The site on this DUF4406 domain-containing protein from a Chloroflexota bacterium poses a mixed chemical problem. Its helices expose hydrophobic side chains and glycines, bordered by acidic and basic residues, so a binder has to cover a greasy, uneven surface while accommodating the charges around it.

Target sequence: MKRVYLATPITSVPETQRQTIVRWCHWYIQNALADKDVFCPAIEYDTRWANGPAQTEDDLIAIRDRSWAKLDSSDELHVLHPDLSTNAAIEFGYAMGLNLEKVVVIAFAEWLKGTLKNYRLRLLMHKSTVEFKSHSLAELGLVSTNH

The starting design is a helical minibinder of 69 residues: SEEEKLEALAEKAFSMTLEELEAFFERWRRENPDDPDFEDYLIIFAYAYGYLRQRRRQRRRRRRRRRRR

Computed backbone of the complex, before any changes:
Amino acid sequence: MKRVYLATPITSVPETQRQTIVRWCHWYIQNALADKDVFCPAIEYDTRWANGPAQTEDDLIAIRDRSWAKLDSSDELHVLHPDLSTNAAIEFGYAMGLNLEKVVVIAFAEWLKGTLKNYRLRLLMHKSTVEFKSHSLAELGLVSTNH
Amino acid sequence: SEEEKLEALAEKAFSMTLEELEAFFERWRRENPDDPDFEDYLIIFAYAYGYLRQRRRQRRRRRRRRRRR
Repeated sequence: MKRVYLATPITSVPETQRQTIVRWCHWYIQNALADKDVFCPAIEYDTRWANGPAQTEDDLIAIRDRSWAKLDSSDELHVLHPDLSTNAAIEFGYAMGLNLEKVVVIAFAEWLKGTLKNYRLRLLMHKSTVEFKSHSLAELGLVSTNH
Repeated sequence: SEEEKLEALAEKAFSMTLEELEAFFERWRRENPDDPDFEDYLIIFAYAYGYLRQRRRQRRRRRRRRRRR
């Protein structure tokens, strides 16, 4: 069974976007990653995010250390919108350096503002192991009708 | 060009130890606090860090395989 790290923005986006991301994570795990052993920080730490962002430096260090330990043992990274989260972008870079067998970069069509504008992503996306996917929130039934 | 800057930064980062890379990044951050490309460079630093760790792992695995000579 392949081990997958599913990285997403969490605290770097508004609460409504975070809720959309969590709903998408459940869908993606069930539909794209059903036969894999998935670690997803957005779901694993959901109750901590629901109680707000008040975290000590020690808590953040512990989360980082656990996340990097999980990446160290992962076969694949799937990362949503690394352009919207410094932590997700760092995890993307780290996974590329580790030379994981598969790296998938995912964007929501409705949230993509032009091309990914980040030279670091473009440089790394030319590696043979990187796949880019776009998902429509509207087609998945995840679009909010309100701003 | 921006690509040339990124390539030069990556090449320099690959020549460092993990401790040197961490110190270099901290100094770079202090010296460039308002660089609009700051987050762009974070991926390159993380990439170099992962690369250096993976090379250490591969060397240890090869030594274990060759312990019989």

All structures and binding effects here are inferred by computation, not observed in experiments. Each mutant is compared with the parent sequence, meaning the best design so far. Changed residues always belong to the binder, and the partners they touch belong to the target.

## Mutant 1

Glu39Thr+Ala46Leu+Arg53Asn alters the binder's third helix. Glu39 grazes Thr86 and Arg120, Ala46 rests against Ile90, Gly93 and Tyr94, and Arg53 salt-bridges Asp72 and hydrogen-bonds to Tyr94. The mutant is predicted to be a worse binder than the parent sequence. No reliable pose emerges, so crowding by leucine and loss of the salt bridge are only possibilities.

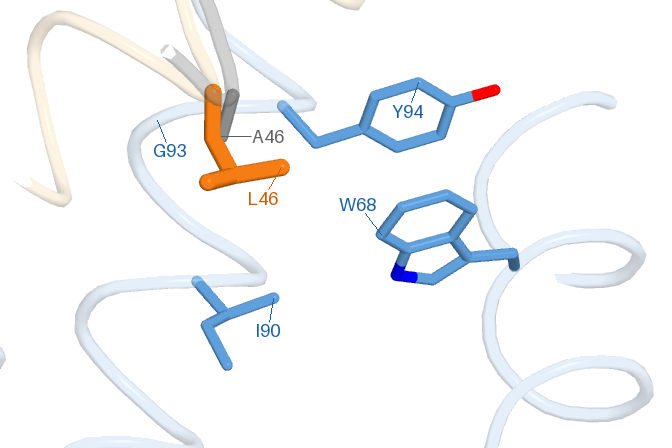
Ala46Leu near target Ile90, Gly93 and Tyr94, with the old side chain gray, the new one orange and target residues blue. These views use one predicted model apiece and draw its polar contacts as dashes; the text counts only contacts that most of the models share.

## Mutant 2

Glu2Trp+Arg57Tyr replaces a first-helix glutamate that hydrogen-bonds to Tyr119 and a third-helix arginine paired with Asp72. The changes are expected to leave the binder about as able to bind. Neither aromatic finds a steady partner, which suggests that both original contacts are dispensable.

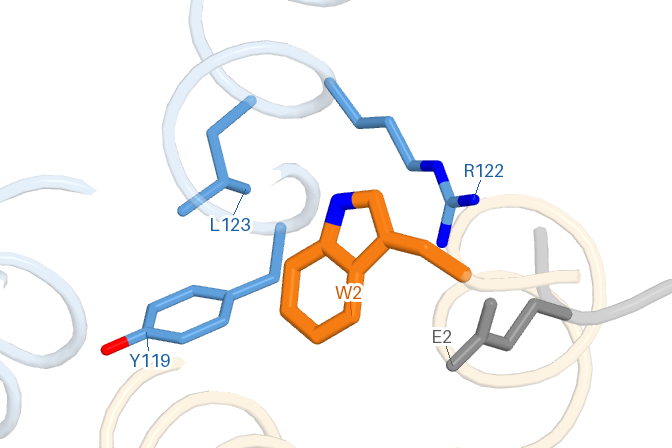
Glu2Trp near target Tyr119, Arg122 and Leu123, with the old binder laid onto the new pose.

## Mutant 3

In Leu6Ile+Asp40Asn+Ile43Val, the original Leu6 touches Tyr119 and Leu123, Asp40 engages Asn118 and Arg120, and Ile43 sits among Ala89, Phe92, Leu121 and Leu124. The computed binding verdict is roughly neutral. Ile6 has no steady contact, Asn40 only brushes Asn118, and Val43 keeps just Ala89. The contacts do not explain why these losses cost so little.

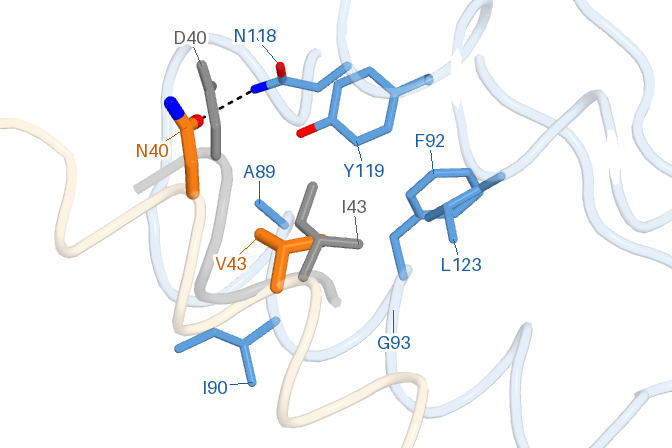
Ile43Val and Asp40Asn near target Ala89, Phe92 and Asn118.

## Mutant 4

Tyr47Leu+Tyr51Arg+Arg57Lys runs along the third helix, where Tyr47 covers Gly93, Met96, Gly97 and Leu124, Tyr51 skims Gly97 and Leu98, and Arg57 pairs with Asp72. Next to the parent sequence, this mutant is modelled to bind worse. Its placement is uncertain, but leucine may cover the target's glycines less well than a flat ring.

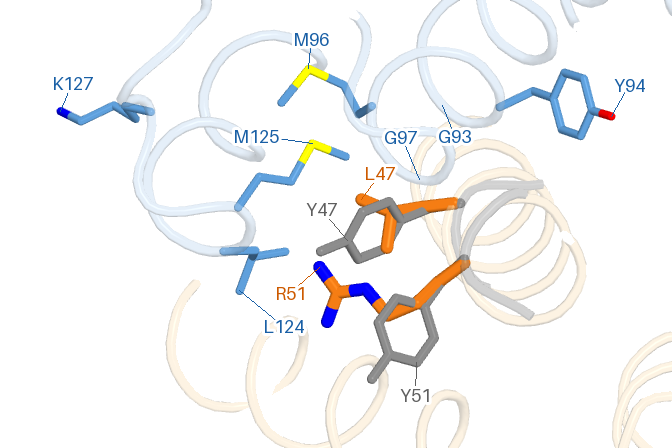
Tyr47Leu and Tyr51Arg near target Gly93, Met96 and Gly97.

## Mutant 5

Tyr41His+Ile43Gly changes a tyrosine with no lasting target contact and the isoleucine in the hydrophobic patch around target Phe92. The target is predicted to find this a looser partner. His41 stays unengaged and Gly43 hardly reaches the patch. Lost side-chain packing is the likely cost, despite a new salt bridge from binder Arg29 to Glu57.

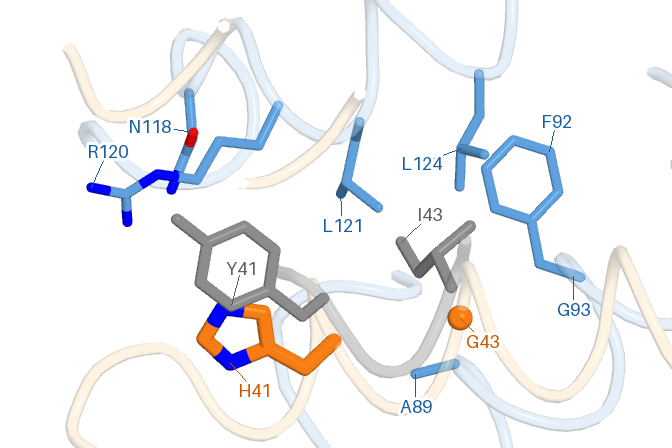
Ile43Gly and Tyr41His with target Ala89, Phe92, Leu121 and Leu124.

## Mutant 6

Leu6Phe+Gly50Ile enlarges the leucine against Tyr119 and Leu123 and a glycine lying lightly over Tyr94, Gly97 and Leu98. The mutant is computed to be a far worse binder than the parent sequence. Added bulk might obstruct docking, but there is no dependable pose to show where.

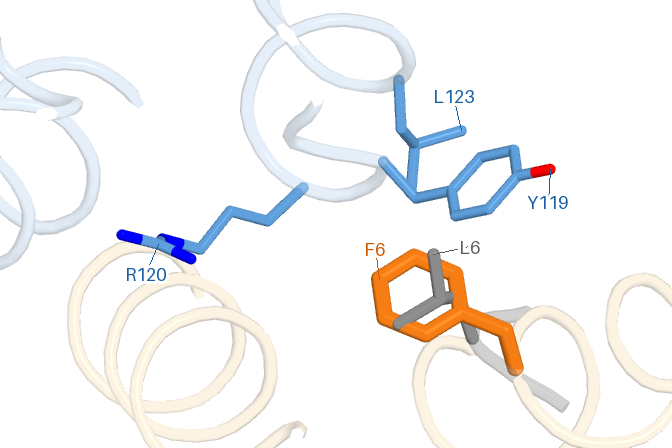
Leu6Phe near target Tyr119, Arg120 and Leu123, with the mutant laid onto the earlier design's pose.

## Mutant 7

Glu2Ala+Ile43Leu+Ala46Pro replaces residues touching Tyr119, the Phe92 patch and the surface around Gly93, respectively. The changes are expected to leave the binder less able to bind. The pose is unresolved, although proline, which lacks a backbone hydrogen-bond donor, plausibly distorts the third helix.

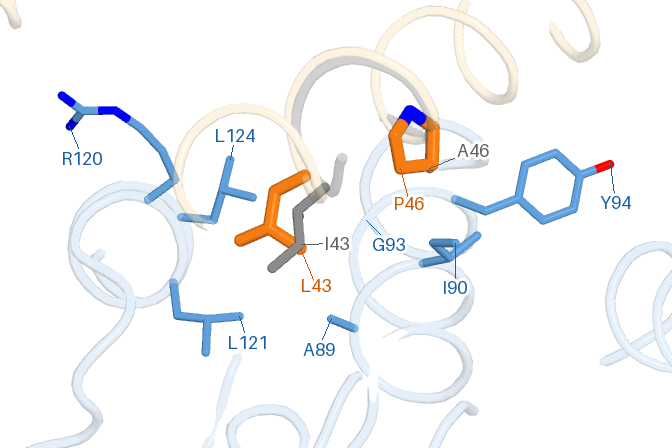
Ile43Leu and Ala46Pro near target Ala89, Ile90, Gly93 and Tyr94.

## Mutant 8

In Glu39Leu+Ala46Gly+Tyr49Phe, the outgoing Glu39 grazes Thr86 and Arg120, Ala46 meets Ile90, Gly93 and Tyr94, and Tyr49 leans on Trp68 and Tyr94. The predicted binding verdict is strongly favorable, and this becomes the parent sequence.

Leu39 packs against Asp83, Thr86 and Ala89, Gly46 makes a backbone-to-backbone hydrogen bond with Tyr94, and Phe49 keeps both aromatic partners. Binder Phe25 takes over from Leu42 at target Ile90, and binder Asp40 loses its salt bridge. Leucine is probably easier to bury than glutamate, and glycine may let the helices approach, but no change can be credited alone.

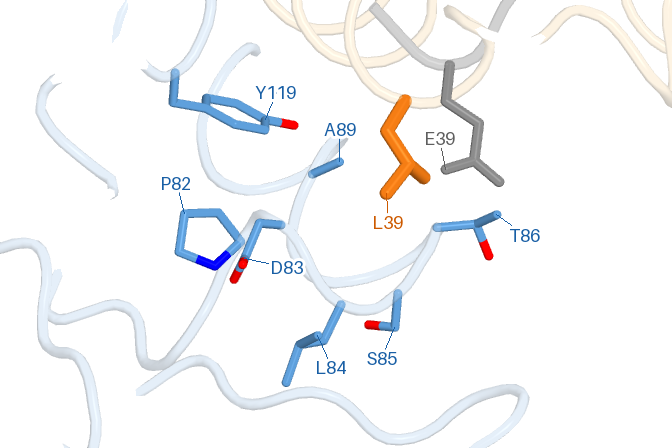
Glu39Leu near target Asp83, Thr86 and Ala89.

## Mutant 9

Leu6Asp+Phe49Met+Arg57Thr acts on the new parent sequence, where Leu6 touches Arg122, Phe49 meets Trp68 and Tyr94, and Arg57 hydrogen-bonds to the Asp72 backbone. The mutant is modelled to bind far worse. Asp6 gains a salt bridge to Arg120, but Met49 loses Trp68 and Thr57 disengages. A flexible chain may substitute poorly for a ring against these target aromatics.

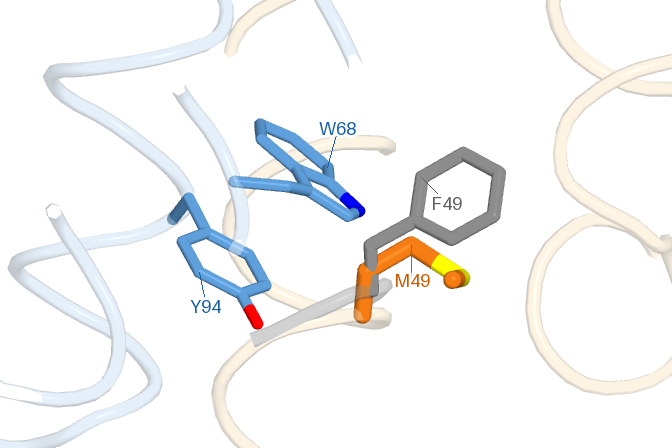
Phe49Met beside target Trp68 and Tyr94.

## Mutant 10

Leu39Asp+Ile43Leu changes the leucine on Asp83, Thr86 and Ala89 and the isoleucine on Ala89, Phe92, Tyr119 and Leu121. The target is expected to find this a looser partner. Asp39 makes only glancing contacts, while Leu43 touches Phe92 and Asn118. A carboxylate near target Asp83 is probably unwelcome, and leucine's different branching may add to the cost.

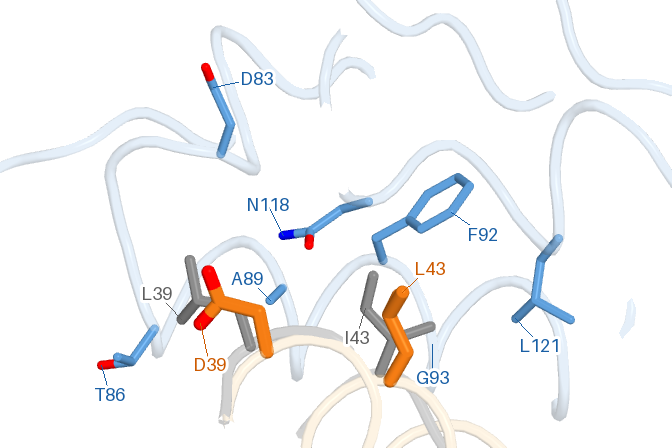
Ile43Leu and Leu39Asp near target Asp83, Thr86, Phe92 and Asn118.

## Mutant 11

Leu6Ile+Tyr47Arg replaces the leucine beside Arg122 and the ring over Gly93, Met96 and Gly97. The mutant is predicted to be a much worse binder than the parent sequence. Ile6 touches Arg120, while Arg47 keeps a backbone hydrogen bond to Gly93 but loses Gly97 and nears Lys127. Since mutant 3 tolerates Ile6, ring loss and charge repulsion are the likelier causes.

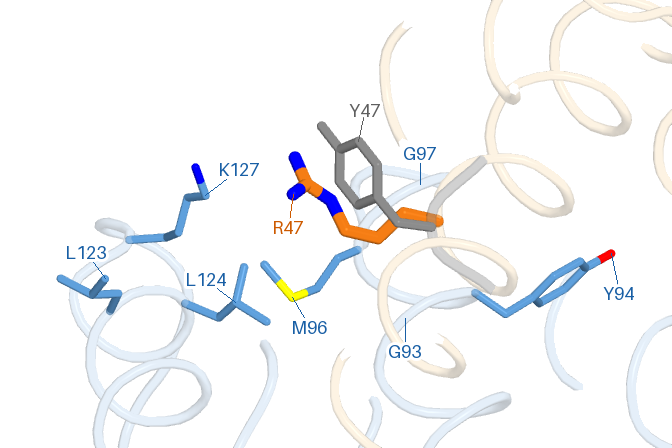
Tyr47Arg near target Gly93, Met96, Gly97 and Lys127.

## Mutant 12

In Glu22Leu+Leu42Ile+Ile43Leu, the original Glu22 reaches from the second helix to salt-bridge Arg64, Leu42 touches Thr86, and Ile43 occupies the Phe92 patch. The changes are expected to leave the binder far less able to bind. Ile42 and Leu43 both pack, but Leu22 has no partner, and binder Leu39 and Phe49 lose contacts. The missing salt bridge and disturbed packing may both matter.

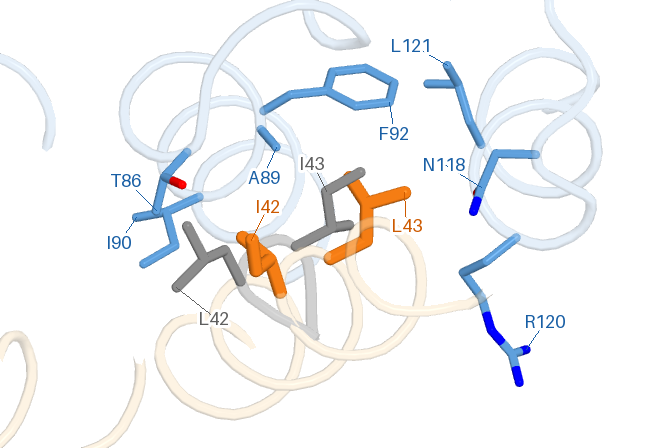
Ile43Leu and Leu42Ile near target Thr86, Ala89, Ile90 and Phe92.

## Mutant 13

Leu39Lys+Ile43Ser+Tyr47Trp alters successive helical turns facing Thr86, Phe92 and Met96. The computed binding verdict is strongly unfavorable. The binder adopts a different pose, with Lys39 unengaged, Ser43 hydrogen-bonded to the Asp83 backbone, and Trp47 bonded to the Pro82 backbone while touching Ala89 and Phe92. Making the hydrophobic stripe polar probably undermines the original fit.

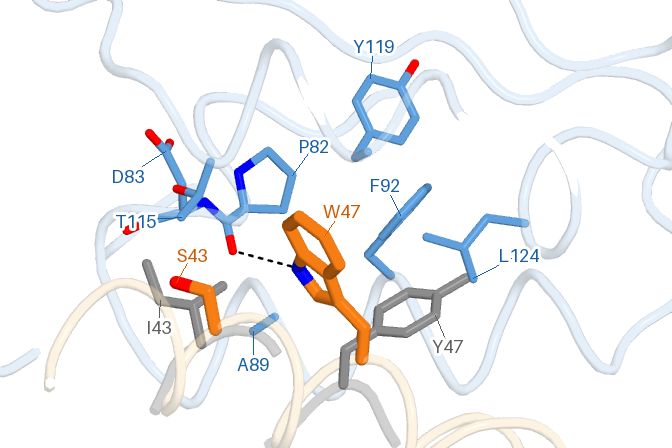
Tyr47Trp and Ile43Ser near target Pro82, Asp83 and Phe92, with the old binder laid onto the new pose.

## Mutant 14

Glu2Asp+Glu22Phe+Arg53Tyr changes the salt-bridge partners of Arg122, Arg64 and Asp72, respectively. Next to the parent sequence, the mutant is predicted to bind far worse. Asp2 pairs with Arg120, Phe22 lies against Ile61 and Arg64, and Tyr53 against Asp72. The rings preserve contact but apparently cannot replace complementary charge.

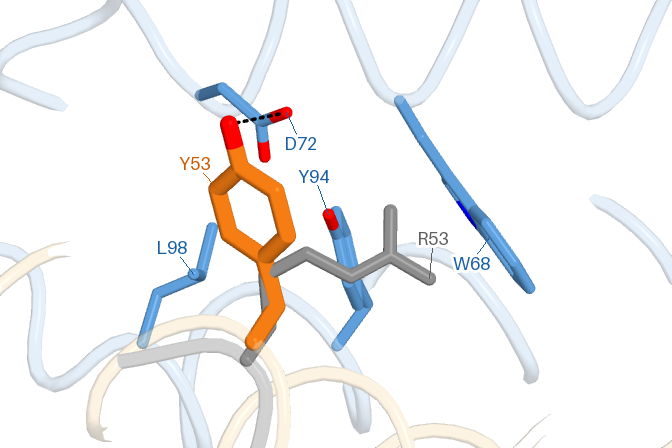
Arg53Tyr near target Trp68, Asp72, Tyr94 and Leu98.

## Mutant 15

Glu22Met+Asp40Gly+Gln54Ala replaces the glutamate paired with Arg64 and side chains resting on Arg120 and Leu98. The target is expected to find this a much looser partner. Met22 and Gly40 make no steady contact, and Ala54 only skims Gly97 and Leu98. Losses around the rim probably add up, and glycine may also loosen the helix.

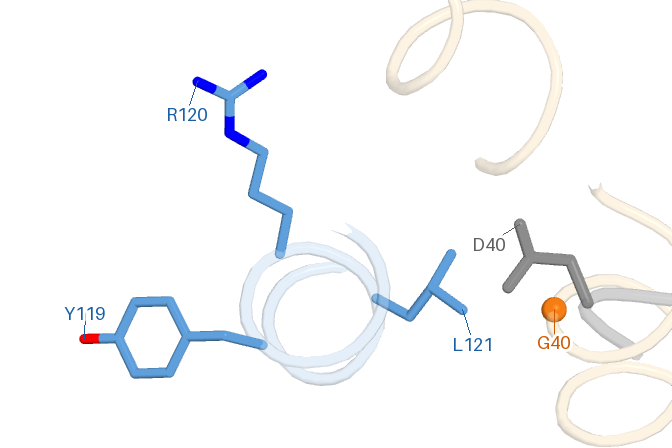
Asp40Gly near target Tyr119, Arg120 and Leu121.

## Mutant 16

In Phe25Ile+Tyr47Lys+Gly50Ser, the outgoing Phe25 touches Ile90, Tyr47 covers Gly93, Met96 and Gly97, and Gly50 hardly meets the target. The mutant is computed to be a far worse binder. Ile25 disengages and Lys47 loses Gly97. Ser50 packs against Tyr94, Gly97 and Leu98, while binder Gly46 loses its backbone bond. Removal of the Tyr47 ring is again a plausible cause.

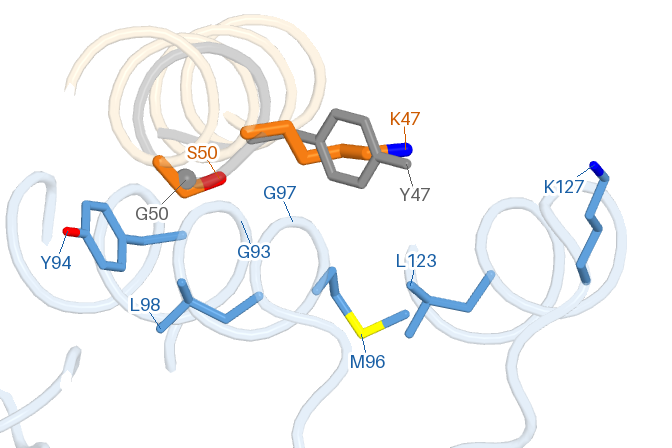
Tyr47Lys and Gly50Ser near target Gly93, Tyr94, Met96 and Gly97.

## Mutant 17

Leu39Tyr+Asp40Trp puts aromatics in place of the leucine on Asp83, Thr86 and Ala89 and the aspartate on Arg120. The changes are predicted to leave the binder much less able to bind. Tyr39 spreads over Asp83 through Thr86 but leaves Ala89, and Trp40 touches Arg120 and Leu121. These ample contacts do not explain the drop.

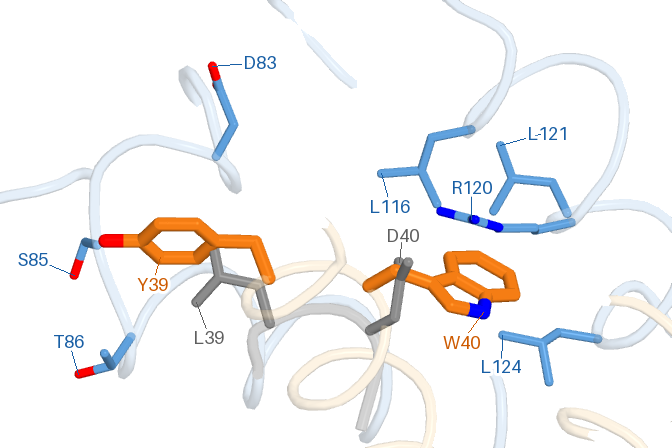
Leu39Tyr and Asp40Trp near target Asp83, Thr86, Arg120 and Leu121.

## Mutant 18

Glu2Leu+Leu42Met replaces the glutamate paired with Arg122 and the leucine touching Thr86. The modelled binding verdict is favorable, and both changes enter the parent sequence. Leu2 has no steady partner, while Met42 spans Thr86 and Ile90. Binder Leu39 gains Leu84 and Ser85 as binder Phe25 leaves Ile90. Flexible methionine may seat the helix better, though its effect is not isolated.

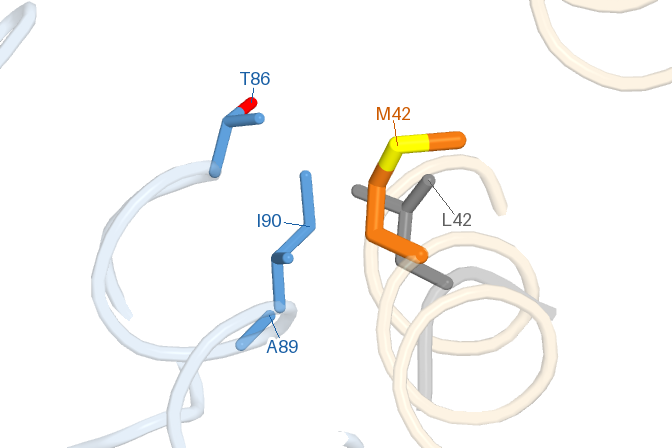
Leu42Met near target Thr86, Ala89 and Ile90.

## Mutant 19

Gly50Asn+Gln54Arg changes the glycine skimming Tyr94, Gly97 and Leu98 and a glutamine hydrogen-bonded to the Leu98 backbone. The mutant is predicted to bind about as well as the parent sequence, which is retained. Asn50 and Arg54 hydrogen-bond to the backbones of Tyr94 and Gly97, respectively, but binder Gly46 and Phe49 lose their hold on Tyr94. Gains and losses seem to cancel.

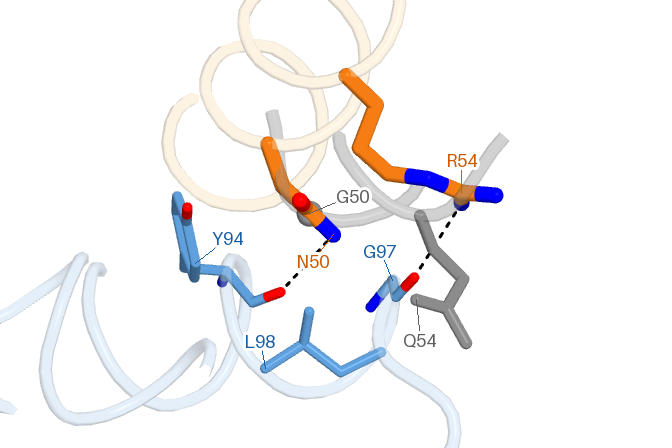
Gly50Asn and Gln54Arg near target Tyr94, Gly97 and Leu98.

## What the predictions favor

The best design carries Glu2Leu+Glu39Leu+Leu42Met+Ala46Gly+Tyr49Phe. It is predicted to bind far better than the starting design, with a confidently modelled interface.

Final sequence: SLEEKLEALAEKAFSMTLEELEAFFERWRRENPDDPDFLDYMIIFGYAFGYLRQRRRQRRRRRRRRRRR

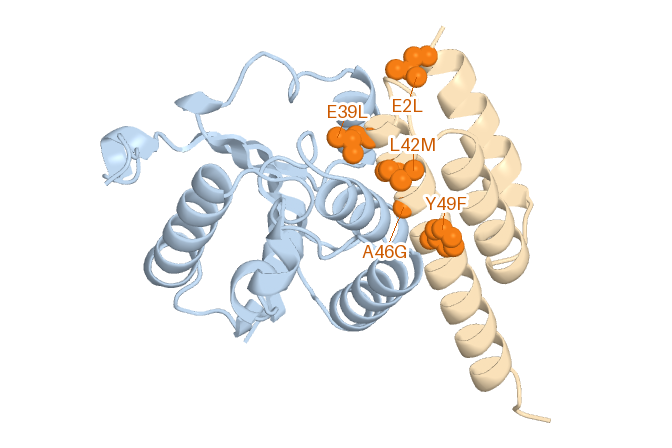
The final complex, with the target pale blue, the binder pale orange and side chains that differ from the start as orange spheres.

The predictions favor an interface carried by the binder's third helix, although grouped changes make each preference an inference. Medium-sized hydrophobic residues suit one end: Leu39 against the target's Asp83 to Ser85 loop, Met42 across Thr86 and Ile90, and Ile43 in the Phe92 patch. Further along, tiny Gly46 allows backbone contact with Tyr94, Tyr47 lays a ring over the target's glycines, and Phe49 meets Trp68 and Tyr94. At the rim, they favor complementary charge, with binder Glu22 facing Arg64 and binder Arg53 facing Asp72.

Changes to avoid, judging by the mutants predicted to bind worse, are charge at binder position 39, large aromatics at 39 and 40 together, glycine, serine or leucine at 43, replacement of Tyr47, and removal of the charges at 22 and 53. Position 2 is permissive, and valine at 43 and asparagine at 50 are tolerated in the combinations tried. Extra contacts alone do not ensure better predicted binding, so the safest course is to preserve the central helix's close fit and the charge pairs beside it.